# Fitting a minibinder to a Bacillota universal stress protein

This site on a universal stress protein from Bacillota poses a mixed chemical problem. Its strands offer backbone groups that need hydrogen-bond partners, while the surrounding helices and loops mix hydrophobic side chains with charged ones. A binder has to compensate for the water it displaces from the polar groups.

Target, possibly one domain of the protein: MFNKVLVCTDGSETAIGAAEYAVELKKIFPAVDVVVVSVASTTLEACDICVGAFEIPIDHSDRMNAELKHYSRLKLERAVSVFEAAGQKVTSVLLQGDPGTEIAKYAEQESIDHIIIGSRGMGALGRMFLGSVAQKILSLVKCTVTVIKVR

Starting 63-residue minibinder: GKVRVRIKREGDNLFLYIYVDGELKMIIPVPLKYALDVEIEYVPVEGIWIELSPDIEEEEIEV

Here is the predicted structure of the unmutated complex.
Amino acid sequence: MFNKVLVCTDGSETAIGAAEYAVELKKIFPAVDVVVVSVASTTLEACDICVGAFEIPIDHSDRMNAELKHYSRLKLERAVSVFEAAGQKVTSVLLQGDPGTEIAKYAEQESIDHIIIGSRGMGALGRMFLGSVAQKILSLVKCTVTVIKVR
Amino acid sequence: GKVRVRIKREGDNLFLYIYVDGELKMIIPVPLKYALDVEIEYVPVEGIWIELSPDIEEEEIEV
Repeated sequence: MFNKVLVCTDGSETAIGAAEYAVELKKIFPAVDVVVVSVASTTLEACDICVGAFEIPIDHSDRMNAELKHYSRLKLERAVSVFEAAGQKVTSVLLQGDPGTEIAKYAEQESIDHIIIGSRGMGALGRMFLGSVAQKILSLVKCTVTVIKVR
Repeated sequence: GKVRVRIKREGDNLFLYIYVDGELKMIIPVPLKYALDVEIEYVPVEGIWIELSPDIEEEEIEV
């Protein structure tokens, strides 16, 4: 029996599906502790979006990071709302950095024994494939992982 | 260690009983409606992909 479950969300439909699945698991095992996590992207990823354009006025990296954290917090809140709609209380955590690395690090630090992830995340070009974040999590963690597939 | 997975349907759920060296280490519930929508990997001892289907009544896998 697992005791502490980590649900990873990037706000995508597969990530919401992972949250919905976790709601059902908690109905079966009500004592399970569920943590929902979102990871704020790095400033370098935002800069890659600006390729070939004039620079957007970004006065300080602190302001850019605050906006990235805000978007990540909204994605986290969307996933938490799935649990709240089911009358379930969960812990939510916002991390910052590389999603795969930070999730694996959090899982080790917090003794997570089961991770629930979607098979692909935001930014997939409409192809069904195991996303780069999911692949990295699978390569780094030493606990059971349930992957939710998009049908 | 030696990993054995027994899968049993009980009502609307599949239950995966994971044994390591003959000892029950974990029970993973999977609602039957998700049987085709999930894949399970990295049971605590070995990286094993466990594929499910709604037709399973009872199965056993040994690694």

Initially, binder D37, E39 and E41 make backbone hydrogen bonds with target K149, V147 and V145, while binder F15, P29, P31 and Y34 cover the target helix bearing Y21, E24 and I28. All structures and binding effects here are computed estimates that still need experimental confirmation.

Each trial changes the reference, meaning the best design so far.

## Trial 1: L36→V

With L36→V, the binder is predicted to hold the target far less firmly. L36, in the binder's helix, hydrogen-bonds to target K149 through its backbone. Valine gives no reliable bound structure, perhaps because its β-branch disfavors the local conformation. The starting design remains the reference.

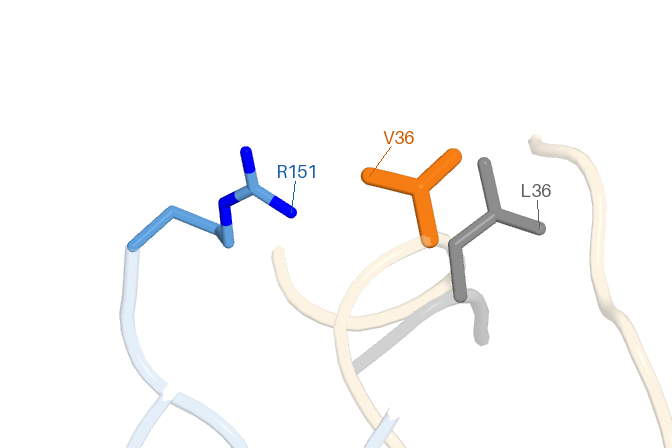
L36→V near target R151, with the old side chain gray, the new one orange and target residues blue. The close-ups each come from a single predicted structure, whose polar contacts are dashed; the text goes by what most predictions agree on, which may be fewer bonds.

## Trial 2: V38→I

The computed effect of V38→I is unfavorable for binding. This binder loop residue rests against target Y21, T146 and I148. With isoleucine the placement becomes uncertain, suggesting little room for even one more carbon. Valine stays.

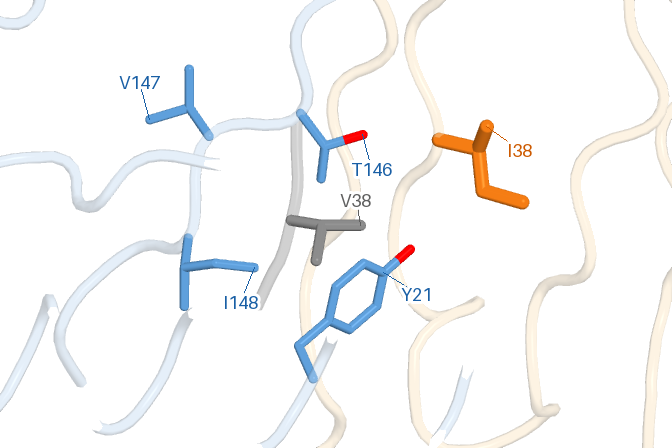
V38→I overlaid on the earlier design's pose, with target Y21, T146, V147 and I148.

## Trial 3: V30→M

With V30→M in place, predicted binding is far weaker than for the reference. V30, in the binder's third strand, only grazes target Y21, and the variant has no dependable pose. So marginal a contact does not explain the loss, though valine may support the strand itself.

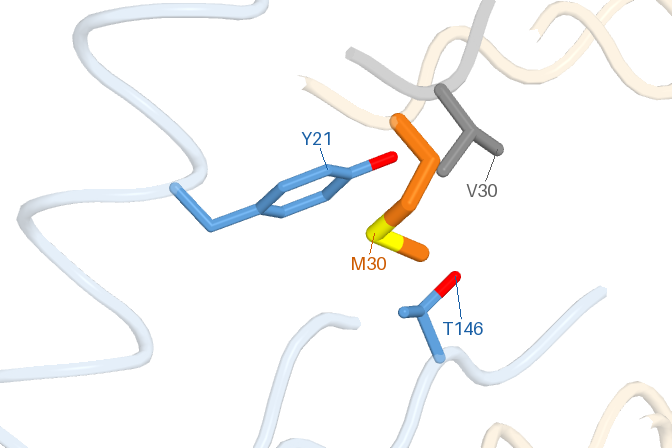
V30→M beside target Y21 and T146.

## Trial 4: F15→W

Within the binder, F15→W decreases the modelled affinity. F15 reaches from the second strand to target I28. The tryptophan variant cannot be placed with confidence, possibly because the larger ring fits this hydrophobic patch poorly.

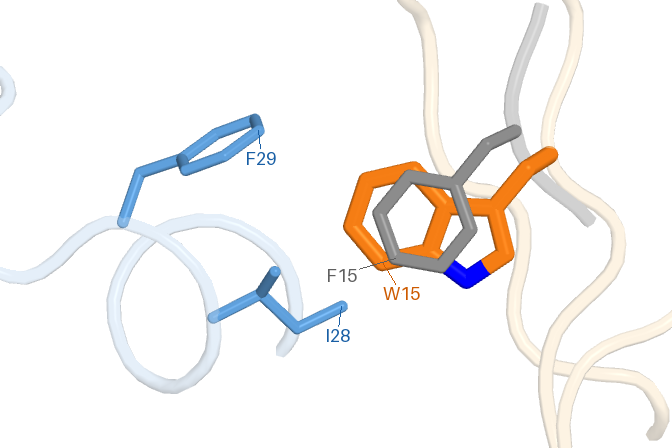
F15→W beside target I28 and F29.

## Trial 5: V38→W

Consider V38→W: relative to the reference, expected affinity is greatly lowered. Valine's fit against target Y21, T146 and I148 gives way to an unresolved binding mode. As isoleucine also loses, but by less, a size limit is a reasonable inference.

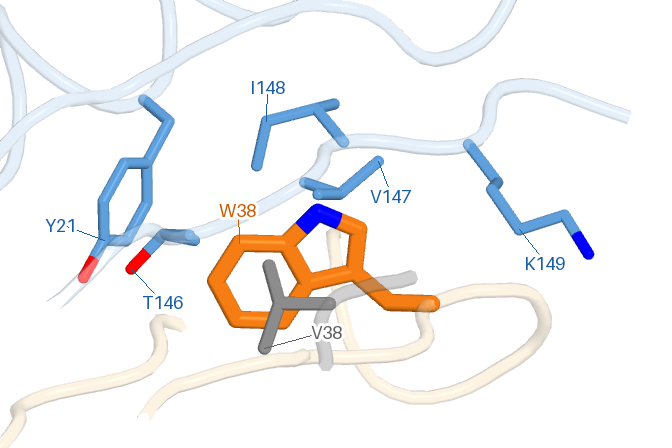
V38→W among target Y21, T146, V147, I148 and K149.

## Trial 6: D37→P

After D37→P, the interface is predicted to be far less stable. D37, in the binder's helix, shares a backbone hydrogen bond with target K149 and a salt bridge with R151. Proline has neither an amide hydrogen nor a charge, which may be why no convincing complex emerges.

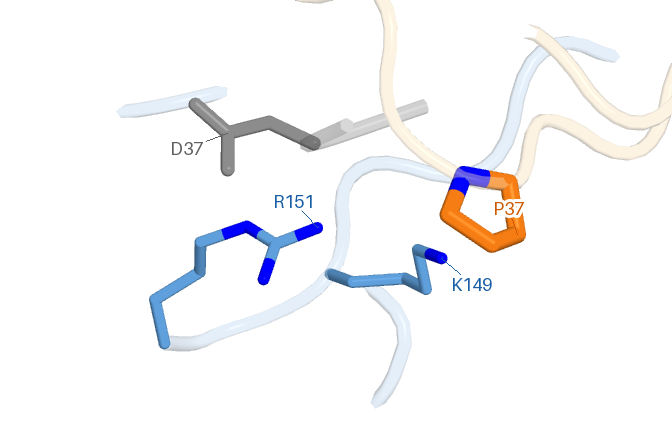
D37→P overlaid on the earlier design's pose, with target K149 and R151.

## Trial 7: P31→M

With P31→M, the binder is expected to grip the target much less firmly. P31, in the third strand, nestles against target Y21 and I28, whereas methionine leaves the pose in doubt. A compact, rigid ring probably suits this helix surface better than a long, flexible chain.

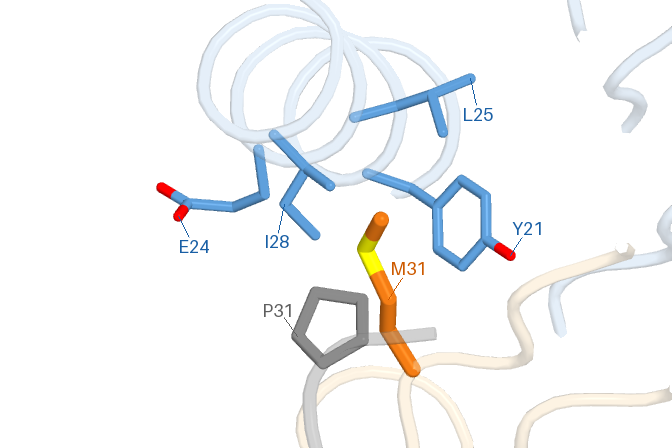
P31→M facing target Y21, E24, L25 and I28.

## Trial 8: L36→P

The computed effect of L36→P is strongly favorable for binding. The backbone bond to target K149 disappears and proline makes no lasting target contact, but binder Y34 now reaches target I148. Proline may fix a useful local backbone shape that leucine and valine do not. This design becomes the reference.

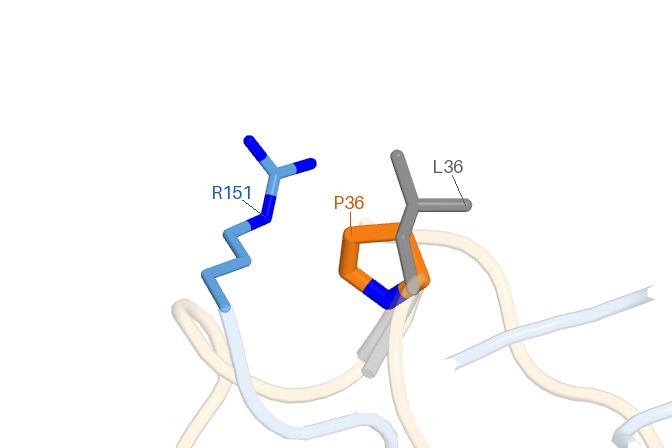
L36→P near target R151.

## Trial 9: Y34→V

With Y34→V in place, modelled binding is far weaker than for the reference. From the binder's helix, Y34 spans target Y21, E24 and I148. Valine yields no trustworthy pose and is presumably too short to bridge the target's helix and strand.

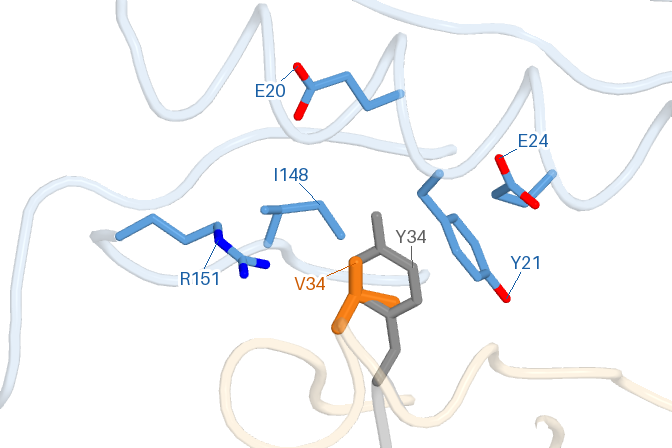
Y34→V with target E20, Y21, E24, I148 and R151.

## Trial 10: E41→A

In the binder's fourth strand, E41→A leaves predicted affinity about the same. Both residues make the backbone bond with target V145, so the acidic side chain seems dispensable. Binder Y42 gains contact with target T144, while binder Y34 loses target E24 and I148. The change is not carried forward.

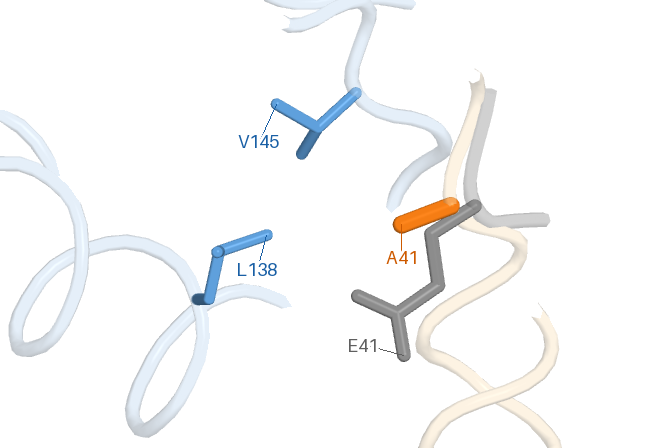
E41→A beside target L138 and V145.

## Trial 11: K25→E

Consider K25→E: expected affinity is neither clearly raised nor lowered. This third-strand position keeps its backbone bond with target M1, and binder Y42 picks up target T144. Charge appears to matter little here, and the reference keeps lysine.

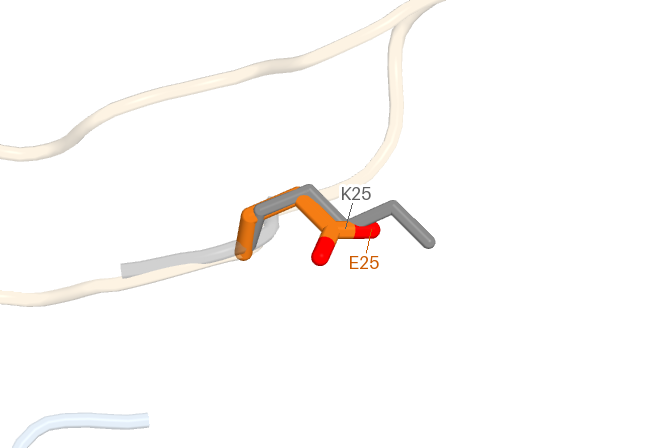
K25→E, with no target residue close enough to be drawn.

## Trial 12: N13→I

After N13→I, the modelled interface is less stable. Either side chain touches target I28 from the binder's second strand, but with isoleucine, binder F15 and P29 both lose that same partner. The branched side chain may disturb its neighbors' packing.

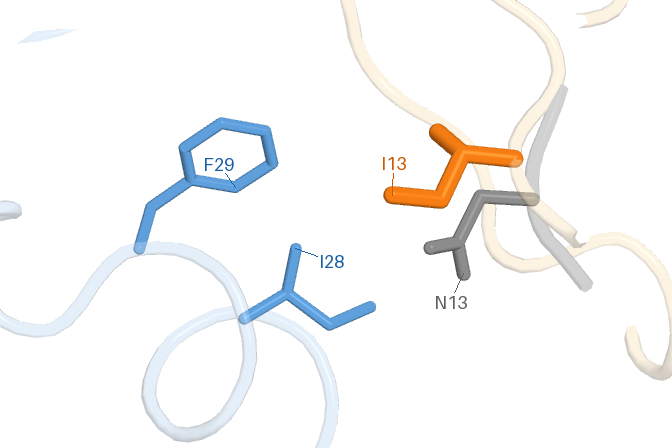
N13→I beside target I28 and F29.

## Trial 13: E41→I

With E41→I, the binder is predicted to hold the target more firmly. Position 41 trades its backbone bond with target V145 for packing against T146. Binder D37 gains target I148, and binder E39 gains target M122 and V147, while binder V38, E39 and I40 lose target I148, M128 and T146, respectively.

Since alanine is neutral, removing the charge is unlikely to be enough. A hydrophobic, strand-favoring side chain may help the strand settle differently. The new reference carries L36→P + E41→I.

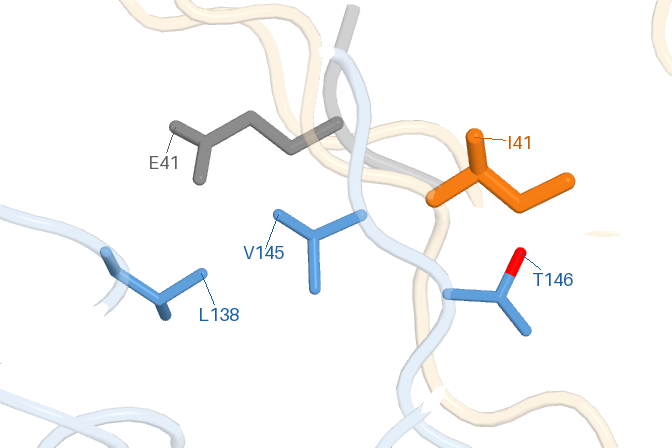
E41→I with target L138, V145 and T146.

## Trial 14: M26→E

The computed effect of M26→E is unfavorable for binding. In the binder's third strand, methionine lies against target M1, F2 and D113. Glutamate instead hydrogen-bonds to target T144, and binder I27 and I28 lose target M1 and T144, respectively. Gains around the fourth strand apparently cannot compensate, and target D113 may repel the new acid.

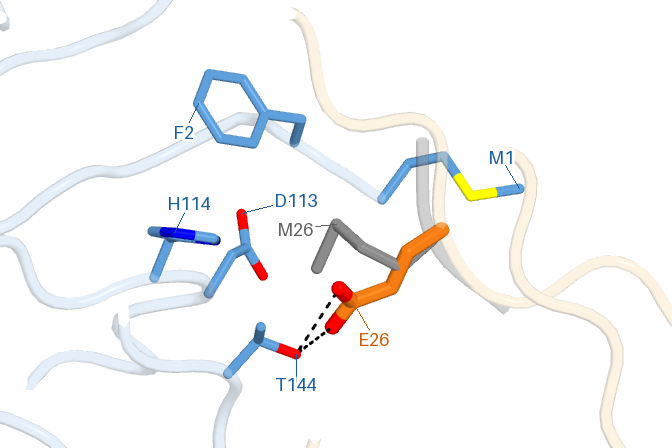
M26→E among target M1, F2, D113, H114 and T144.

## Trial 15: V43→Q

With V43→Q in place, predicted binding is much weaker than for the reference. Valine, in the fourth strand, touches target T144. Glutamine reaches target K142 and C143 and hydrogen-bonds to the L138 backbone. Meanwhile, binder L24 loses target M1, and binder M26 loses target F2 and D113. The new contacts may come at the cost of pulling the third strand away.

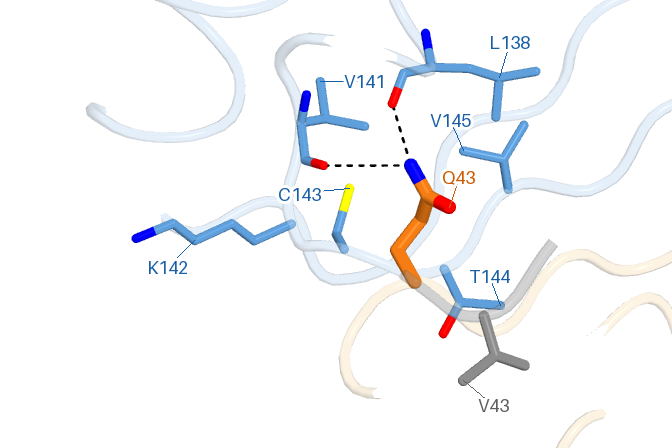
V43→Q with target L138, V141, K142, C143, T144 and V145.

## Trial 16: D55→E

In a binder loop, D55→E decreases the computed affinity. Neither acid contacts the target consistently. Elsewhere, the contacts gained in trial 13 disappear and several older ones return, including the backbone bond from binder position 41 to target V145. The contacts do not reveal how this change causes that shift, and aspartate stays.

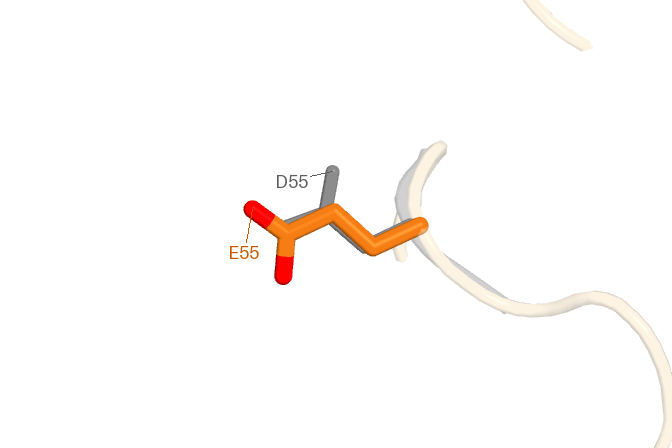
D55→E, with no target residue near enough to be drawn.

## What this target wants from a binder

The best design is L36→P + E41→I, predicted to bind far better than the start and with a confidently modelled interface.

Final sequence: GKVRVRIKREGDNLFLYIYVDGELKMIIPVPLKYAPDVEIIYVPVEGIWIELSPDIEEEEIEV

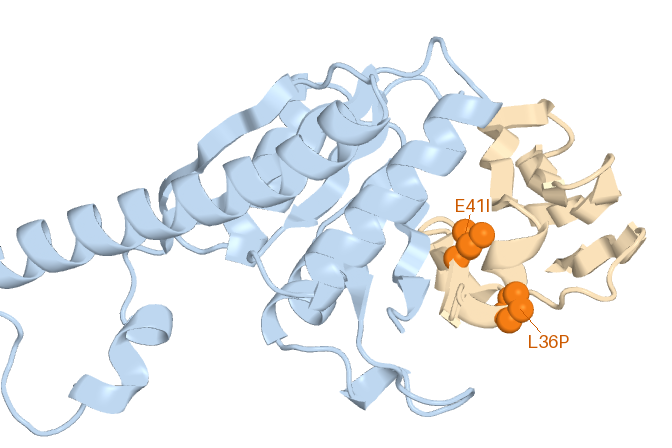
The final complex, with the target pale blue, the binder pale orange and the side chains changed by L36→P + E41→I as orange spheres.

The predictions favor backbone pairing along the target strand, with binder D37 bonded to target K149, binder E39 and I40 to target V147, and binder Y42 to target V145. Binder D37 and E51 add salt bridges to target R151 and R127, and binder W49 covers target L130 and L138, although E51 and W49 are untested.

Around that pairing, they favor close-fitting binder side chains: phenylalanine at 15 and proline at 31 against the target helix, a bridging tyrosine at 34, methionine at 26 by the target's N-terminus, small valines at 38 and 43, and isoleucine at 41. Proline is favored at 36 but disfavored at 37.

They argue against extra bulk at binder positions 15 and 38, glutamate at 26, glutamine at 43 and isoleucine at 13. They also favor keeping binder V30 and D55, despite how little either touches the target.